# A helical minibinder against a DUF1963 protein

The target is a DUF1963 domain-containing protein from Myxococcia.

Target sequence: MTLRLADLETAALPELEALFARNQVAPAQPAPFRGKLLRWLGTPGARHPLYRPAEALMFQRLPFGVDFARRRWFWQSPRLGVGHFSASLGPSRWRDTTALRLHYDDRLLPWALRARLYDEVKPLSDDLCLGIGGMDGARGHGDHFFFALYRSA

Starting binder: MSEEERERAAIARRVEREVVRAMAEFEALVDENDEQEEENKEEIEELAEAGAGAGAVEAIREAKDKIAKLKIYKIIGLFYLIMVLLRALDQLSQ

Here is the predicted structure of the unmutated complex.
Amino acid sequence: MTLRLADLETAALPELEALFARNQVAPAQPAPFRGKLLRWLGTPGARHPLYRPAEALMFQRLPFGVDFARRRWFWQSPRLGVGHFSASLGPSRWRDTTALRLHYDDRLLPWALRARLYDEVKPLSDDLCLGIGGMDGARGHGDHFFFALYRSA
Amino acid sequence: MSEEERERAAIARRVEREVVRAMAEFEALVDENDEQEEENKEEIEELAEAGAGAGAVEAIREAKDKIAKLKIYKIIGLFYLIMVLLRALDQLSQ
Repeated sequence: MTLRLADLETAALPELEALFARNQVAPAQPAPFRGKLLRWLGTPGARHPLYRPAEALMFQRLPFGVDFARRRWFWQSPRLGVGHFSASLGPSRWRDTTALRLHYDDRLLPWALRARLYDEVKPLSDDLCLGIGGMDGARGHGDHFFFALYRSA
Repeated sequence: MSEEERERAAIARRVEREVVRAMAEFEALVDENDEQEEENKEEIEELAEAGAGAGAVEAIREAKDKIAKLKIYKIIGLFYLIMVLLRALDQLSQ
């Protein structure tokens, strides 16, 4: 049974945690993957009624993906590359597991973004990865979230 | 001052520092990007004046691509600032 994006979209939080905690860390397929936000983590019950809708809208409108073949992240289309990233296996900053760590290290990227952008990925199949991302990856907590990387076969 | 009031004041000071820092970082991002955009625009003008060749055409395309990336980075920085402000509003509204 091959997991699909819809399986991640409907998964409960404990299921996503279990998938990310898996021991295996297969190499990501060398292809472009589109990103999709799944679940918010580490955000204590936001009280303002606009907070969560605004976060969801902004992440839907920042339709980033990663191209593991070209080692570039892109906005909306793989042709619209916005910068280089590097990937390495290592301990997760957010969980007690090993993950593929993405460092957005393009020299053109302003230091304010380069110092803050950081993602971790667990490949689940040739066409699907589960990730944890955050806007302050140095601390490994706070405003972070589960996301998916997916592609059409 | 009660312990609860001290905690709220500490949260407010931390939130204020985070907002001030994020605003300063966004301003620096915009200034840095604008300087780089201008440098690339000047390069395009210099290459165009020096005449057309296959190398100059490619260099102009590369400079234009960098300008496009710099504009995208400003948009990303703005979204980051907006999220910091929304988080601050949420933290202070308790």

All structures and outcomes here come from computational prediction, and none is measured.

## The second helix and the target's V82

We begin with D65N+K69R in the binder, and predicted affinity rises. Position 65 makes no lasting contact either way. K69 lies against the target's V82 and L108, close to the like charge of its R72. Arginine keeps that packing and forms a salt bridge with target D106, a plausible source of the gain. We carry both mutations forward as the current lead.

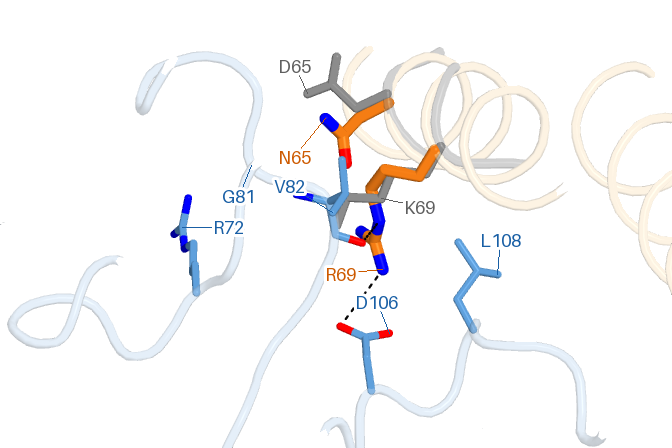
K69R and D65N near target R72, V82, D106 and L108, with old side chains gray, new ones orange and target residues blue. Here and below, any dashes link polar atoms that lie close in one sampled model; the description keeps to bonds found in a majority of the models.

With I72T+Y73F, the binder is far less likely to bind, by the model. In the lead, I72 rests on the target's W75 and V82, while Y73 sits among its W73, L109, P110 and L113 and hydrogen-bonds to the V82 backbone. Threonine is smaller and more polar, and phenylalanine lacks the hydroxyl. Either could matter, but the variant cannot be placed reliably enough to tell.

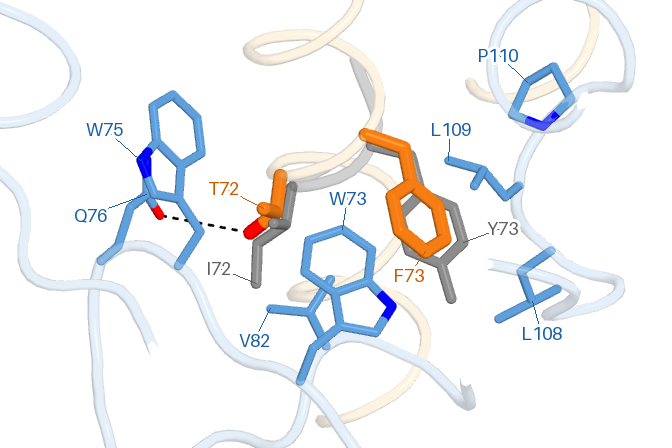
Y73F and I72T near target W73, W75, V82 and P110.

## The first helix near the target's P110

Next, E27D+N33V comes out ahead in the prediction. Position 27 has no stable contact, and position 33 only grazes target P110, before and after. Binder E32 gains a hydrogen bond to the backbone of target W111, but the mutated residues' own contacts don't explain the gain. This becomes the current lead.

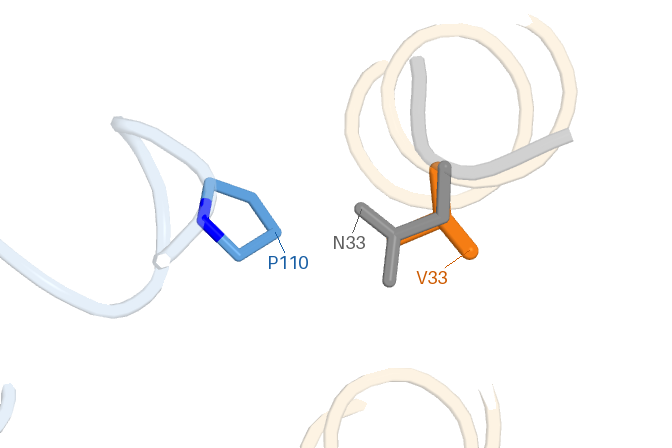
N33V beside target P110.

## Along the second helix

R69Q+M83R leaves predicted affinity about level. Glutamine trades the bridge to target D106 for a hydrogen bond to the backbone of target G81. R83 gives up methionine's packing on the target's Y51 and M58, moving to its W40 and F145 and pairing with its D143. The whole binder shifts, and gains and losses seem to cancel. We keep the lead.

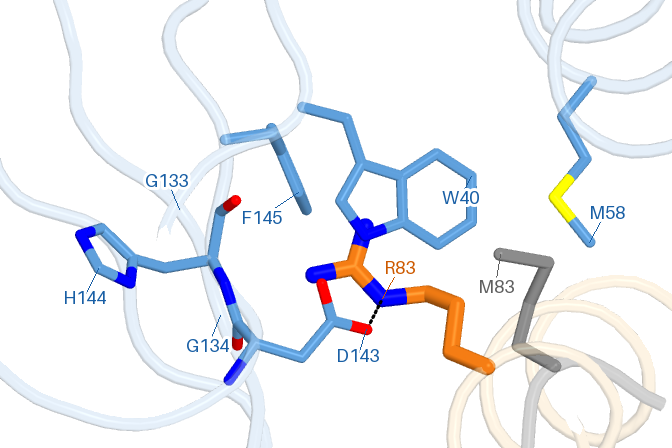
M83R among target W40, M58, D143 and F145.

M83F+Q91E also makes little difference to the prediction. Phenylalanine keeps methionine's contacts with the target's Y51 and M58 and adds its W40, while losing its E55 and M135. Position 91 stays clear of the target. Neither mutation is kept.

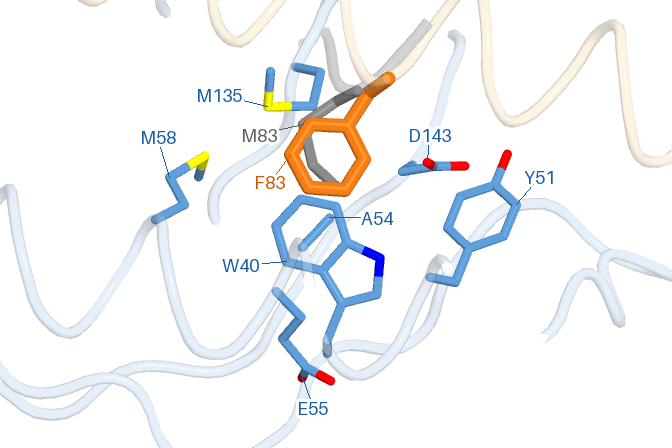
M83F near target W40, Y51, M58 and M135.

When we try L70M+L86F, predicted affinity falls. L70 leans on target L108, which methionine only brushes, and binder Y73 loses that contact too. F86 extends leucine's packing on target Y51 to the neighboring L50 and A54. Looser packing around target L108 may be the cost, and the lead stands.

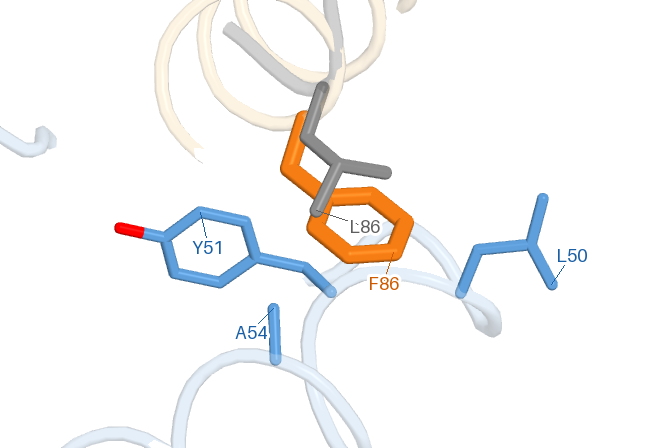
L86F against target L50, Y51 and A54.

R69K+I72V comes out behind in the prediction. Lysine loses the bridge to target D106 and again sits near the positive charge of target R72. Valine, a carbon shorter than isoleucine, still meets the target's W75 and V82 but no longer its F64. Both losses could contribute, so we retain R69 and I72.

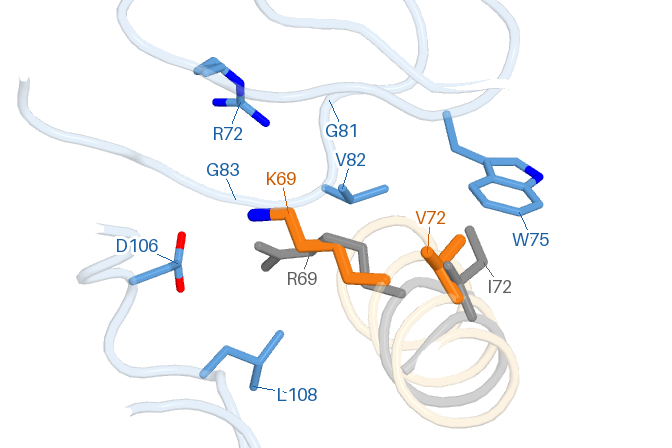
R69K and I72V near target R72, W75, V82 and D106.

For E32K+F79P, predicted affinity falls sharply. Reversing the charge at 32 removes the contact with target P110 and the hydrogen bond to the target's W111 backbone. P79 still touches the target's M58 and L62, as phenylalanine does, but proline lacks a backbone NH and probably strains the middle of this helix. We discard the pair.

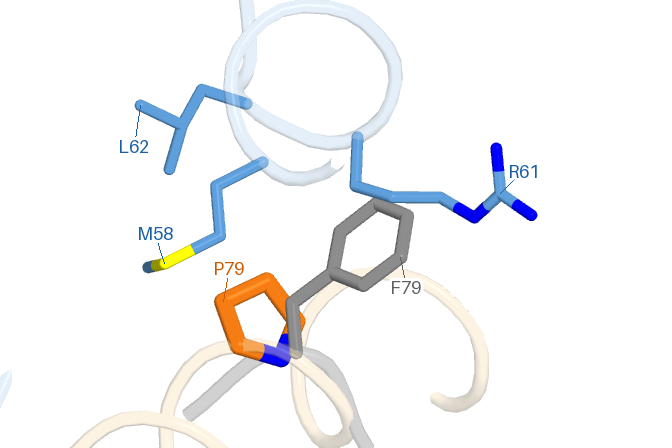
F79P beside target M58, R61 and L62.

E25D+L86F finishes about even in the prediction and is set aside. The shorter aspartate preserves the salt bridge to target R116, while F86 keeps target Y51 and adds target H48. Since L86F is tolerated here, L70M looks the likelier cause of the earlier drop, although neither is tested alone.

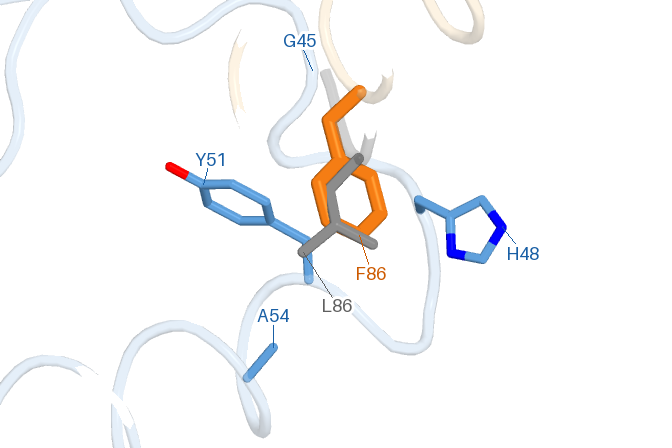
L86F near target H48, Y51 and A54.

## The first helix and the target's L50

V20L+V57I makes the binder more likely to bind, by the model. Position 57 stays away from the target, but the longer L20 reaches target L50, which valine does not.

Notice that the pose changes. Binder E16 now meets the target's H48 and L50, while E25 and L29 leave its R116 and P110. Binder R69 now hydrogen-bonds to the backbone of target G81 instead of pairing with D106. The gain may belong to this whole rearrangement, which becomes the current lead.

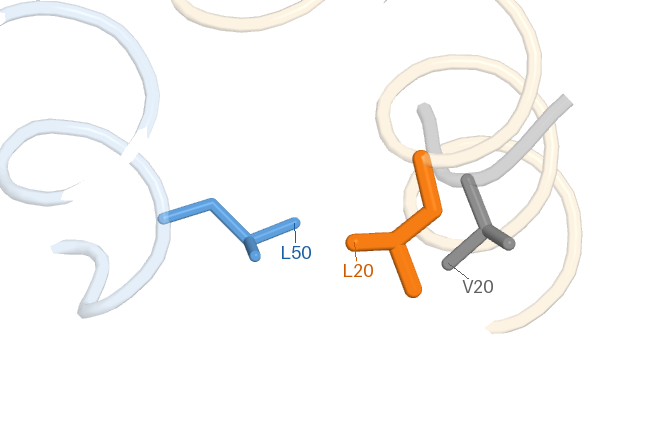
V20L beside target L50, with the old binder laid onto the new pose.

## Around the target's W40 and V82

With A68L+M83E, predicted affinity holds steady. Position 68 only skims target L80 with either side chain. M83 now lies among the target's W40, M135, D143 and F145; glutamate keeps only W40 of these and hydrogen-bonds to target H144. Position 83 seems to accept very different chemistries, and the lead is unchanged.

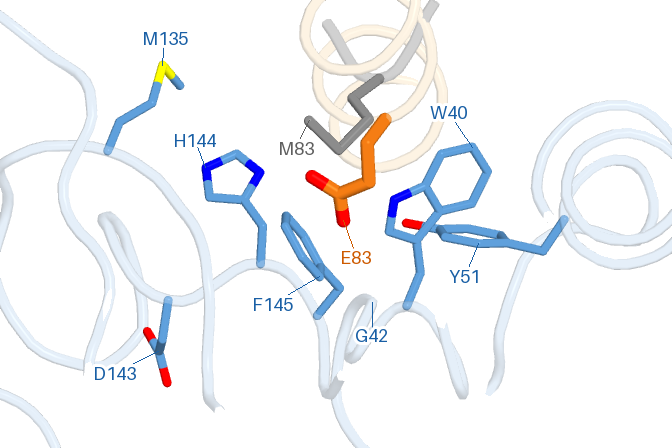
M83E near target W40, M135, H144 and F145.

Y73F+L89S is less likely to bind, by the model. Phenylalanine keeps most of tyrosine's packing but loses target W73 and the hydrogen bond to the target's V82 backbone. Serine is too small to keep leucine's hold on target H48. Either loss could explain the result, and we keep neither mutation.

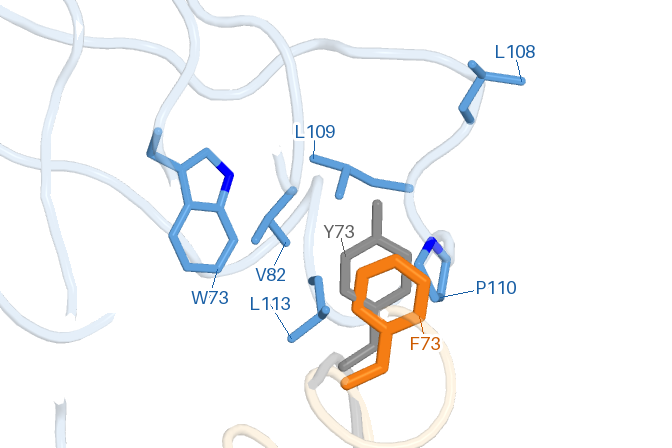
Y73F among target W73, V82, P110 and L113.

## Away from the interface

E7R+A54P has no clear effect on predicted affinity. Neither position holds a contact with the target, before or after. Binder R69 regains its bridge to target D106, with no evident benefit. We stay with the lead.

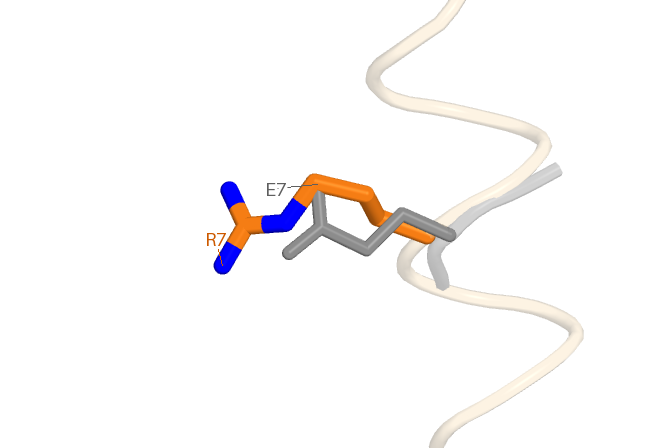
E7R, with no target residue close enough to be drawn.

## Across the two-helix face

R69N+L86V comes out level in the prediction and is not adopted. Asparagine hydrogen-bonds to the backbone of target G81, as arginine does, and to that of V82 as well. V86 keeps the target's W40 and Y51 but loses its L50 and a hydrogen bond to Y51. In this pose, position 69 appears to manage without a charge.

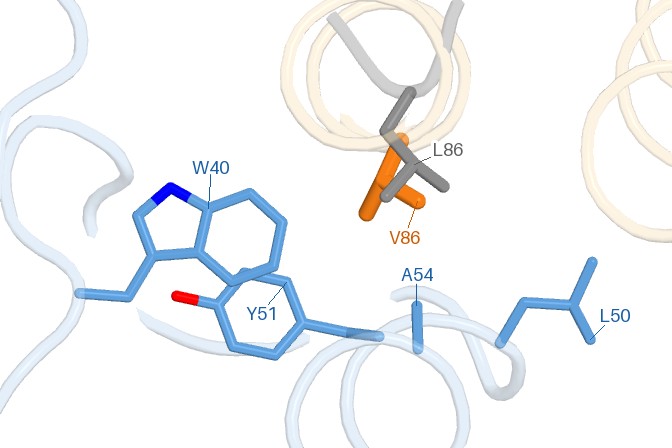
L86V near target W40, L50 and Y51.

Under I75K+R87F, predicted affinity falls a long way. Lysine still lies on target W75, but brings a charge where isoleucine offers only hydrocarbon. F87 touches target M135 and gives up arginine's salt bridge with target D143. Each plausibly mismatches its surroundings, and the lead keeps I75 and R87.

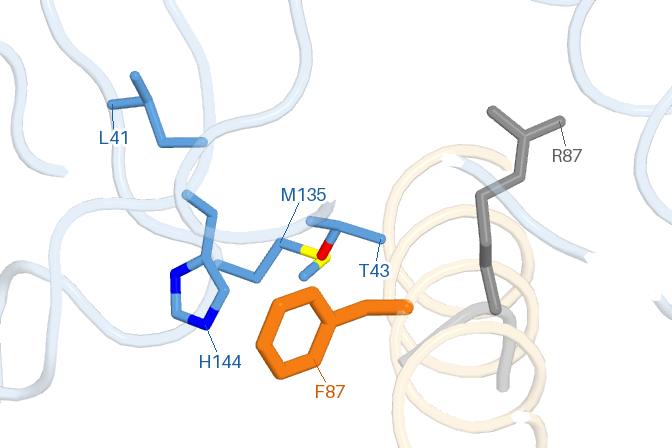
R87F near target L41, M135 and H144, with the old binder laid onto the new pose.

D27E+V33N restores two starting residues, and predicted affinity barely moves. E27 keeps aspartate's contact with target L57 but loses its bridge to target R61. N33 hydrogen-bonds to target W75, which valine only grazes. The earlier advantage of D27 and V33 may depend on the pose, though they stay in the lead.

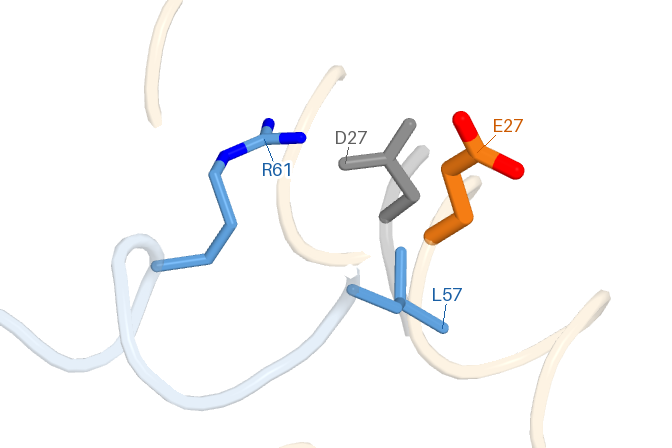
D27E beside target L57 and R61.

F26H+R69W lands far behind in the prediction, with no dependable pose, and is dropped. In the lead, F26 packs against the target's L57, R61 and L62, a patch that the more polar histidine may suit poorly. Bulky tryptophan may also crowd the spot where R69 meets the backbone of target G81. We cannot separate the two.

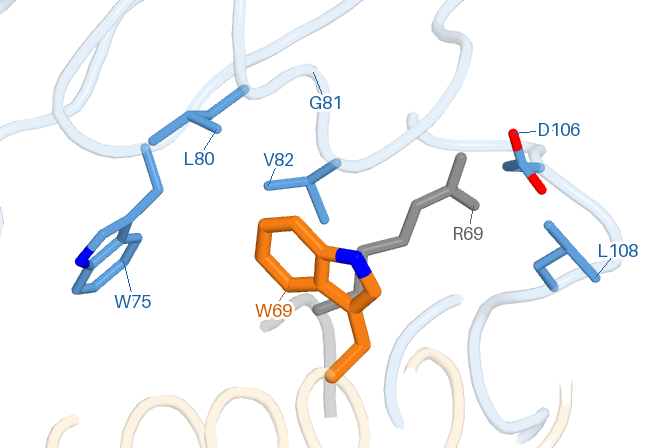
R69W near target W75, G81, V82 and D106.

With Y73F+D90F, the model makes binding much less likely. F73 again loses the hydrogen bond to the target's V82 backbone. F90 packs on the target's H48, L50, Y51 and A54, but cannot make aspartate's hydrogen bonds to the H48 backbone and Y51. The binder slides back toward its earlier pose. Added packing apparently fails to replace these polar anchors, so the lead stands.

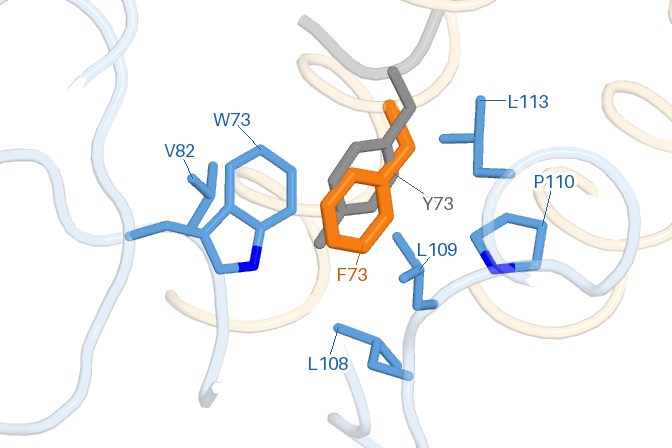
Y73F among target W73, V82, L108 and P110.

## The whole interface

The best design carries D65N+K69R, E27D+N33V and V20L+V57I. It comes out far ahead of the start in the prediction, with a confidently modelled interface.

Final binder: MSEEERERAAIARRVEREVLRAMAEFDALVDEVDEQEEENKEEIEELAEAGAGAGAIEAIREAKNKIARLKIYKIIGLFYLIMVLLRALDQLSQ

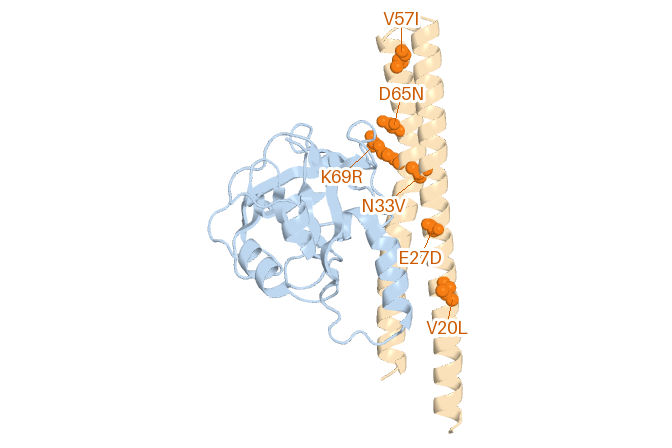
The final complex, with the target pale blue, the binder pale orange and side chains that differ from the start as orange spheres.

So what does this target want? The predictions favor a nonpolar face on the second helix: I72, Y73, I75 and I76 over the target's W73, W75, V82 and L113, and F79 on its M58 and L62. On the first helix, they favor hydrophobic side chains such as L20, reaching target L50, and F26, against target L57.

Around that face, they favor polar anchors: tyrosine at 73 for the target's V82 backbone, arginine at 87 for its D143, and aspartate at 90 for its H48 and Y51. Position 69 does well with arginine and tolerates glutamine or asparagine. Position 83 is permissive, and 86 accepts nonpolar side chains of several sizes.

The predictions disfavor smaller residues at 72 and 89, histidine at 26, tryptophan at 69, lysine at 75, proline at 79, and phenylalanine in place of the anchors. Because every mutation is tested with a partner, these remain inferences. The most consistent concerns Y73, since every variant lacking its hydroxyl comes out behind in the prediction.